Fitting a nanobody to a PPC domain

How does a binder grip a surface where opposite charges sit among aromatic rings and strand backbone? Charges need partners if they give up their water, rings favour nonpolar company, and backbone hydrogen bonds demand close alignment. This site, on a PPC domain-containing protein from the Parcubacteria group, poses all three problems.

Target sequence: MKLILQENNISILKINHREGIFEELTKWAREHNVRAATFFFLGAADEVELWWYNTPEKKYYKKTFKEQWEITSGIGNIARKGGEVLIHMHGTFSDKEYRVYGGHINKMVVSGALELRMEVFQGSIEKAYDEETGLNLMQ

Starting nanobody: QVQLQESGGGLVQPGGSLRLSCAASGSILSNSYVGWYRQAPGKQRELVAAITSDGLTDYADSVKGRFTISRDNAKNTVYLQMNSLKPEDTAVYYCTADLSTTQEQYWGQGTQVTVSS

Folding the sequences together gives this model.
Amino acid sequence: MKLILQENNISILKINHREGIFEELTKWAREHNVRAATFFFLGAADEVELWWYNTPEKKYYKKTFKEQWEITSGIGNIARKGGEVLIHMHGTFSDKEYRVYGGHINKMVVSGALELRMEVFQGSIEKAYDEETGLNLMQ
Amino acid sequence: QVQLQESGGGLVQPGGSLRLSCAASGSILSNSYVGWYRQAPGKQRELVAAITSDGLTDYADSVKGRFTISRDNAKNTVYLQMNSLKPEDTAVYYCTADLSTTQEQYWGQGTQVTVSS
Repeated sequence: MKLILQENNISILKINHREGIFEELTKWAREHNVRAATFFFLGAADEVELWWYNTPEKKYYKKTFKEQWEITSGIGNIARKGGEVLIHMHGTFSDKEYRVYGGHINKMVVSGALELRMEVFQGSIEKAYDEETGLNLMQ
Repeated sequence: QVQLQESGGGLVQPGGSLRLSCAASGSILSNSYVGWYRQAPGKQRELVAAITSDGLTDYADSVKGRFTISRDNAKNTVYLQMNSLKPEDTAVYYCTADLSTTQEQYWGQGTQVTVSS
């Protein structure tokens, strides 16, 4: 991943061809001590794993796509649980026929480039397990 | 579906040692925040040790210096070495894993540790 532009707490980042978005964002967050951020992106990918959460069941349903995709939208945030970086990300993707899929993104591998805007906060967001939902929620 | 399995619990005399193991299906523990919780009868569940996916550790004051959490990524296993055990350490010990990508926390079924003279 490459820093393209930084103004105050806002960064424009490029995630390179064949890089994983979670690996690169996690590495960035650790190296820069990011404890709270929001981000959005667009680009292309050739592997995406989407999850769908059923809250009453407390279960994710999963689907992997191994094709060329246009990333039509991506949004997320960065928080902490103790010293651990937690990244929460949703997005939408289109195929060559412009059909769109979307959901909770668990994995994404960049094909070409991904262009991301991150806003980093000076404070921190802590997450903790919530028994009612089965999720780590912001506190 | 992730499943965590604790092992290594048992009966031990005060001052003794035990090593707990937490194993998972697949390689899920190598990319997880892993915690050890304990719950004594009539008590609330408490975090006693944690290890981040990159190896940073944290301990409750009550176990600091006596317990050591460690990770073996080759075996997809997290350990809790418990030394200088006291009767107050008697509890069911649970392993937990938090994935950085799914917002879920997974729990094992627990292993009993009993420290009695």

Every structure here is predicted, and every binding verdict is computed from those models rather than measured. Numbering runs sequentially along each chain, not by an antibody scheme.

Initially, the binder's CDR1 and CDR2 loops meet a charged patch formed by target Arg30, Lys81 and Glu84. CDR3 reaches across target Trp51, Tyr60, His88, Tyr129 and Asn136. Each round mutates the parent sequence, the best binder so far.

Q: Could Y33N, D54S and L99Y boost affinity for the target?

A: No, predicted binding falls sharply, and the parent sequence stays. Binder Tyr33 had rested against target Lys81 and Glu84, binder Asp54 had paired with target Arg30, and binder Leu99 had no steady partner. The variant cannot be placed reliably. Losing both a ring and a salt bridge is a plausible cause.

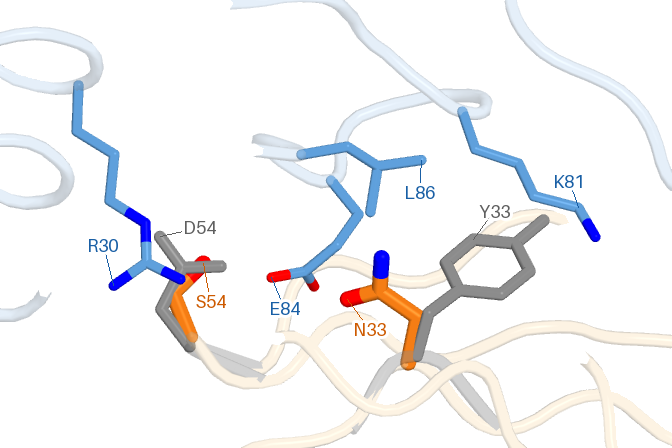
Y33N and D54S laid onto the parent's pose, with old side chains gray, new ones orange, and target Arg30, Lys81, Glu84 and Leu86 blue. Only one of the repeated predictions is pictured each time, with dashes for its possible hydrogen bonds; the text goes by what most predictions agree on, which may be fewer bonds.

Q: Consider S32D, Y33N, E104D and Q105N. Do they raise, lower or preserve binding?

A: They lower predicted binding greatly and are dropped. Binder Ser32 had no consistent contact, but Tyr33 again loses its ring, while binder Glu104 and Gln105, which touched target Tyr60 and Tyr129, both shorten. With no trustworthy pose, the blame cannot be divided.

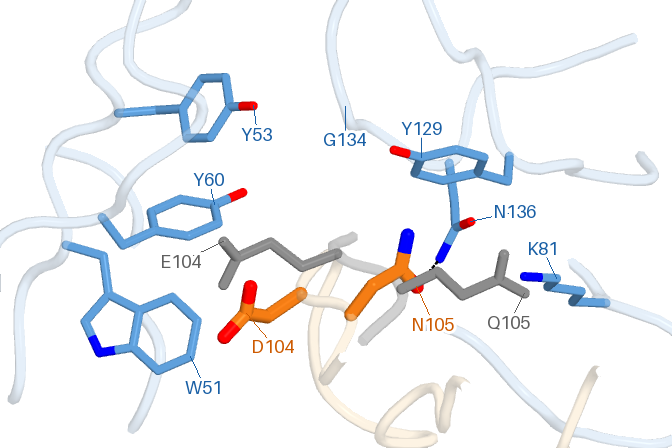
E104D and Q105N with target Trp51, Tyr60, Lys81 and Tyr129.

Q: Verdict on Q103T?

A: Neutral in the prediction, so it is not kept. Like glutamine, threonine in this CDR3 position lies against target His88 and bonds through its backbone to target Asn136. An added hydrogen bond to target Tyr60 brings no clear gain.

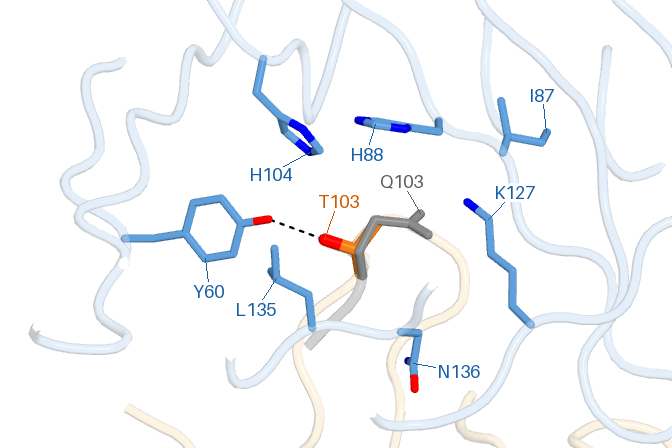
Q103T with target Tyr60, His88 and Asn136.

Q: Does S53G favour or disfavour binding?

A: It disfavours modelled binding, and serine stays. In CDR2, Ser53 hydrogen-bonded to target Arg30 and Glu84. Glycine removes the hydroxyl and loosens the backbone, either of which might explain why the variant finds no dependable pose.

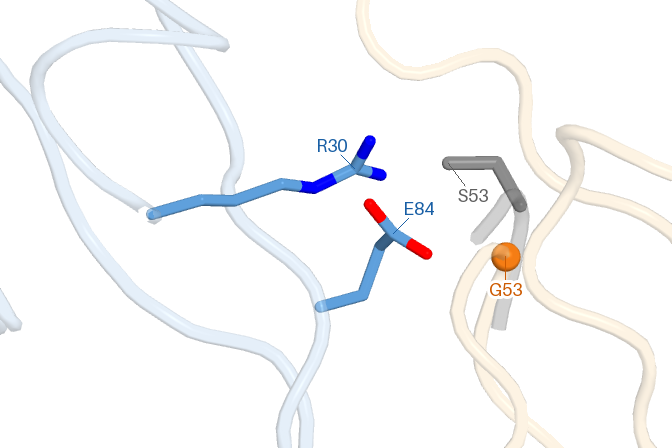
S53G with target Arg30 and Glu84.

Q: Could S32K strengthen binding?

A: Yes, predicted binding improves, and S32K enters the parent sequence. Neither serine nor lysine at this CDR1 position touches the target consistently, so direct contacts do not explain the gain.

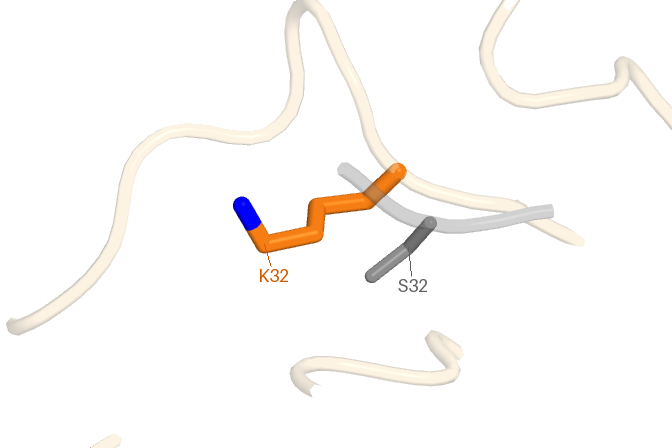
S32K, with no target residue near enough to draw.

Q: Consider S100T, Q103P and E104F, all in CDR3. Does binding rise, fall or hold?

A: It is predicted to rise, and all three carry forward. In the parent's model, binder Ser100 touched target Trp51, Gln103 touched target Tyr60, and Glu104 touched both while pairing with target Lys62.

Now binder Thr100 meets target Glu84 and Leu86 and bonds backbone to backbone with Ile87. Binder Pro103 sits against target Leu135 and bonds to the Asn136 backbone. Binder Phe104 gives up the salt bridge and lies against target Tyr53 and Tyr60, while binder Leu99 and Thr102 take over target Trp51. A stiffer loop and better aromatic packing may both contribute.

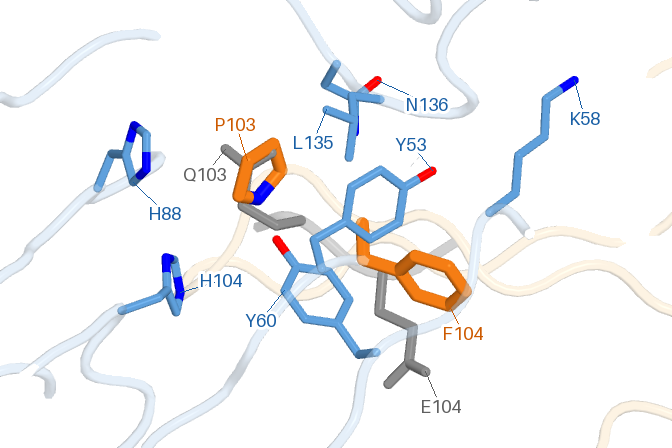
Q103P and E104F with target Tyr53, Tyr60, Leu135 and Asn136.

Q: Verdict on T52S with Q105R?

A: Strongly detrimental in the prediction, so neither is kept. Without threonine's methyl group, binder residue 52 only grazes target Glu84. Binder Arg105 still meets target Tyr129, but replaces a hydrogen bond to target Lys81 with a nearby positive charge. Lost packing and repulsion are both suspects.

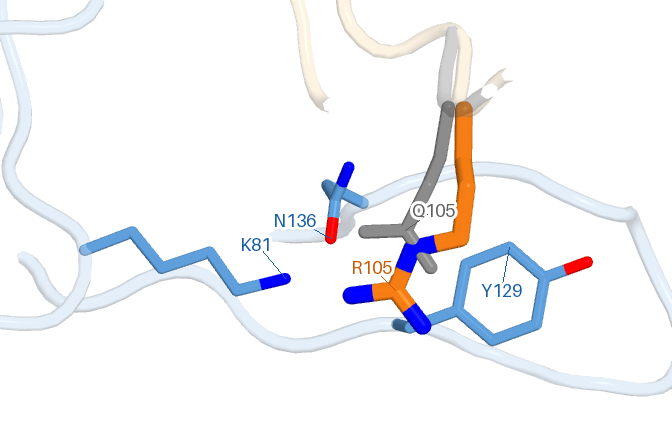
Q105R with target Lys81, Tyr129 and Asn136.

Q: Do K32S and D98S favour or disfavour binding?

A: They favour predicted binding and join the parent sequence, undoing S32K. Binder residue 32 only brushes target Glu84 either way. In CDR3, Ser98 swaps aspartate's salt bridge with target Lys81 for a hydrogen bond and keeps the bond to target Asn136. A small neutral group may be cheaper to bury, though D98S is not tested alone.

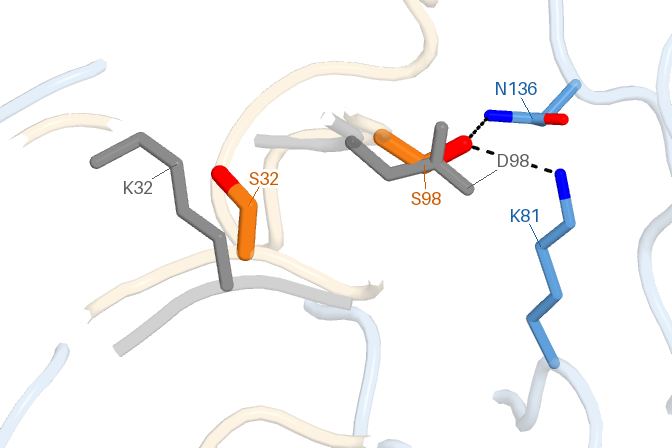
D98S and K32S with target Lys81 and Asn136.

Q: Could L29F, V34I, S53R and D58N boost affinity?

A: Yes, computed binding improves, and all four are kept. Binder Arg53 loses serine's hydrogen bond to target Arg30 and sits near that like charge, but it lies along target Glu84 and forms a salt bridge with it. Binder Asn58 bonds to the backbone of target Gly82, where aspartate had no steady contact, and binder Tyr33 now reaches that glycine too. Binder positions 29 and 34 remain off the interface. The CDR2 contacts offer a plausible, unproven explanation.

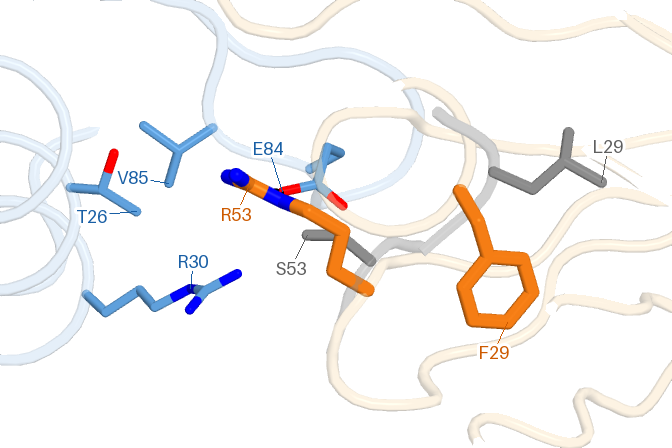
S53R and L29F with target Thr26, Arg30, Glu84 and Val85.

Q: Consider Y33R. Does it raise, lower or preserve binding?

A: It lowers predicted binding, so tyrosine stays. Arginine still touches target Lys81 and Glu84 and even bonds to the lysine's backbone, but brings positive charge beside it. Contact with target Gly82 disappears, as do the hydrogen bonds from binder Asn58 to that glycine and binder Ser98 to target Asn136. A neutral ring seems better suited here.

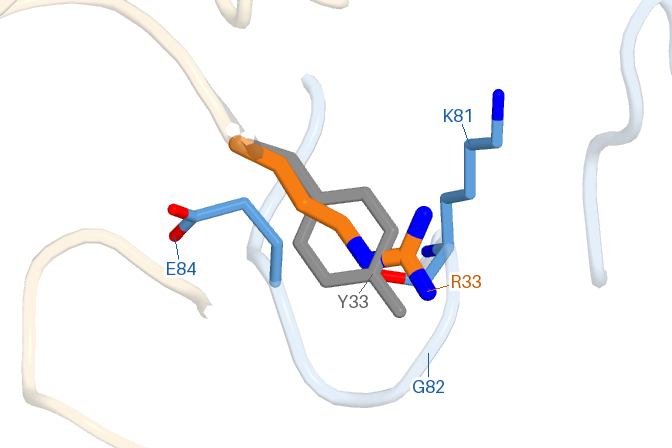
Y33R with target Lys81, Gly82 and Glu84.

Q: Verdict on T52N with F104H?

A: Strongly detrimental to modelled binding, and both are discarded. Binder Asn52 adds a hydrogen bond to target Glu84, but binder Arg53 stops packing there and Asn58 leaves target Gly82. The binder's new His104 keeps target Tyr60 and loses target Tyr53. Either a disturbed CDR2 or the smaller, more polar ring could be responsible.

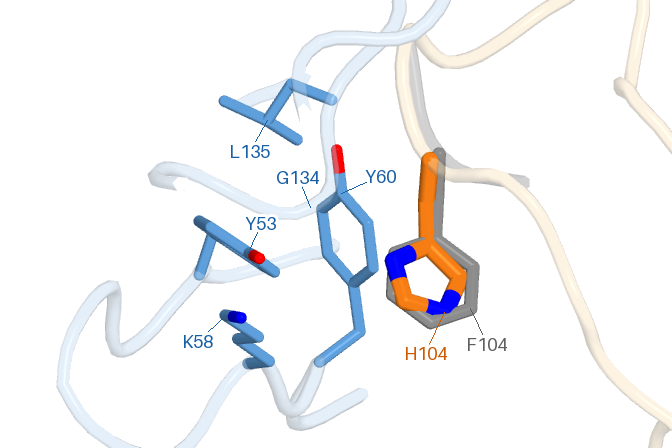
F104H with target Tyr53, Tyr60 and Leu135.

Q: Do Y33L, R53K, N58P and Y106S favour or disfavour binding?

A: They disfavour it in the prediction, leaving the parent sequence unchanged. Binder Leu33 misses target Gly82, and Pro58 touches that glycine without a hydrogen bond. Binder Lys53 loses the salt bridge to target Glu84 yet stays near target Arg30. Binder Ser106 gives up faint contacts with target Trp51 and Lys62. These losses may add up.

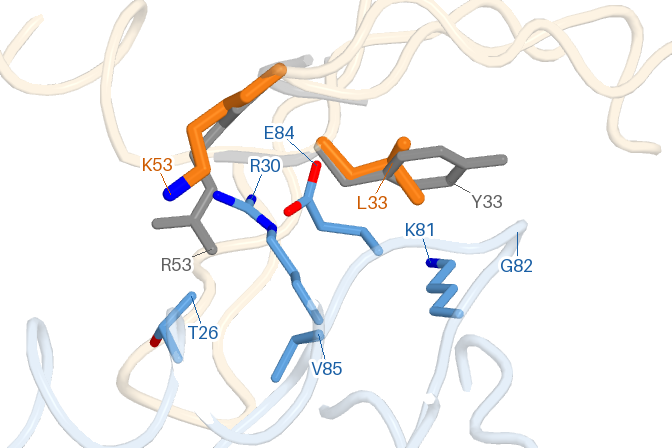
R53K and Y33L with target Arg30, Lys81, Gly82 and Glu84.

Q: Could Y33L with R53Y tighten binding?

A: No, binding is expected to weaken, and the pair is dropped. Binder Leu33 again falls short of target Gly82. Tyrosine at binder position 53 removes the like charge near target Arg30, but holds target Glu84 only through a backbone hydrogen bond. Binder Leu99, Thr100 and Thr102 also lose packing, which gains such as a bond from binder Asn31 to target Arg30 apparently cannot offset.

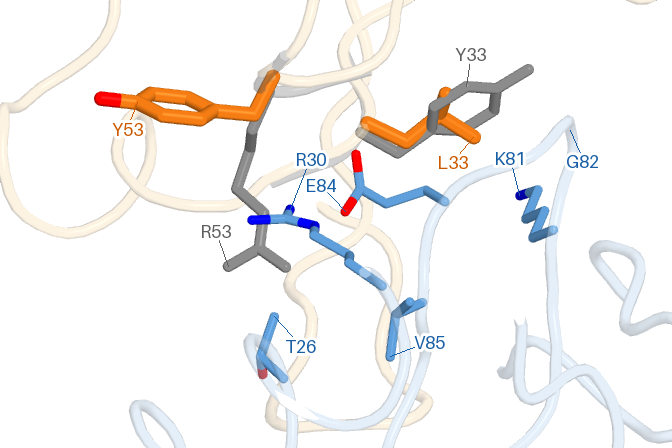
Y33L and R53Y with target Arg30, Lys81, Gly82 and Glu84.

Q: Consider S98Q, T100A, F104I and Y106W. Does binding rise, fall or hold?

A: Predicted binding falls steeply, and none is kept. Binder Gln98 retains its hydrogen bonds and adds packing, Ile104 adds target Trp51 to both target tyrosines, and Trp106 settles against target Trp51 and Tyr60. Binder Ala100 keeps its backbone bond but loses target Glu84 and Leu86. That loss may matter, though the contacts do not readily explain so large a drop.

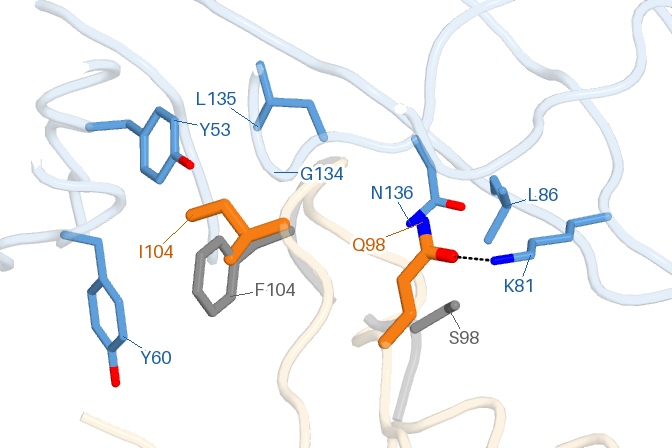
F104I and S98Q with target Tyr53, Tyr60, Lys81 and Asn136.

Q: Verdict on Y33R, P103D and F104P?

A: Strongly detrimental in the prediction, so the parent sequence stands. No reliable pose emerges. Y33R was already unfavourable alone. The others put a charge where binder Pro103 met target His88 and Leu135 and remove the aromatic ring facing target Tyr53 and Tyr60, probably compounding the harm.

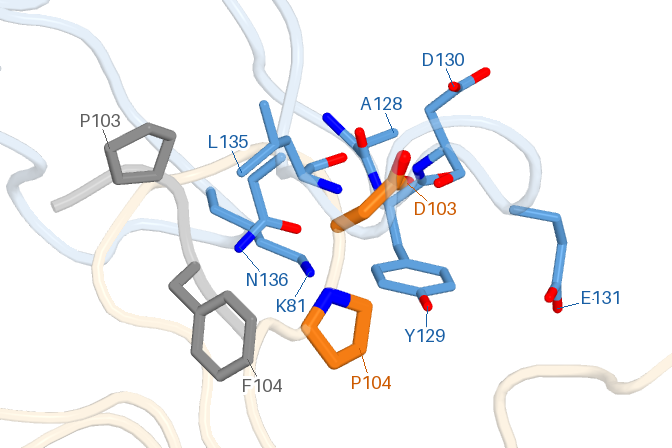
P103D and F104P laid onto the parent's pose, with target Tyr129, Leu135 and Asn136.

The best design comes from round 9 and is predicted to bind far better than the start, with a confidently modelled interface. It carries L29F, V34I, S53R, D58N, D98S, S100T, Q103P and E104F.

Final sequence: QVQLQESGGGLVQPGGSLRLSCAASGSIFSNSYIGWYRQAPGKQRELVAAITRDGLTNYADSVKGRFTISRDNAKNTVYLQMNSLKPEDTAVYYCTASLTTTPFQYWGQGTQVTVSS

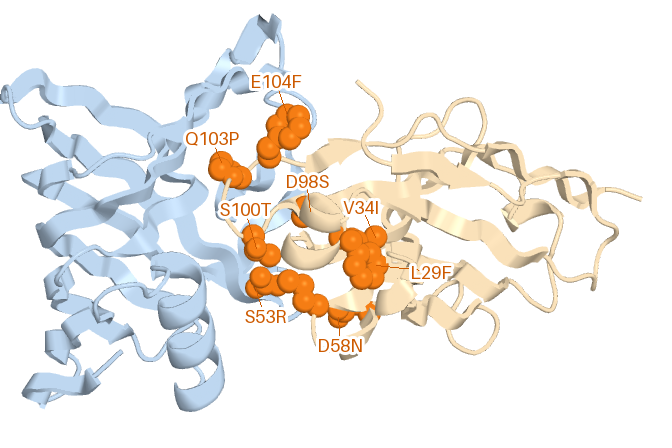
The final complex, with the target pale blue, the binder pale orange and side chains changed from the start as orange spheres.

At the target's charged patch, the predictions favour an aromatic Tyr33 spanning target Lys81, Gly82 and Glu84, and a side chain at binder position 53 that engages that glutamate, as serine and arginine do. Binder Thr52 adds packing, Asp54 pairs with target Arg30, and Asn58 bonds to target Gly82.

In CDR3, they favour a small polar Ser98, then Thr100 and Pro103 pairing backbones with target Ile87 and Asn136. Binder Phe104 covers target Tyr53 and Tyr60, and a neutral Gln105 bonds to target Lys81. Most of these preferences come from grouped mutations and remain inferences. The models argue against glycine at binder position 53, losing the binder's Tyr33 or Phe104 ring, and placing positive charge beside target Lys81.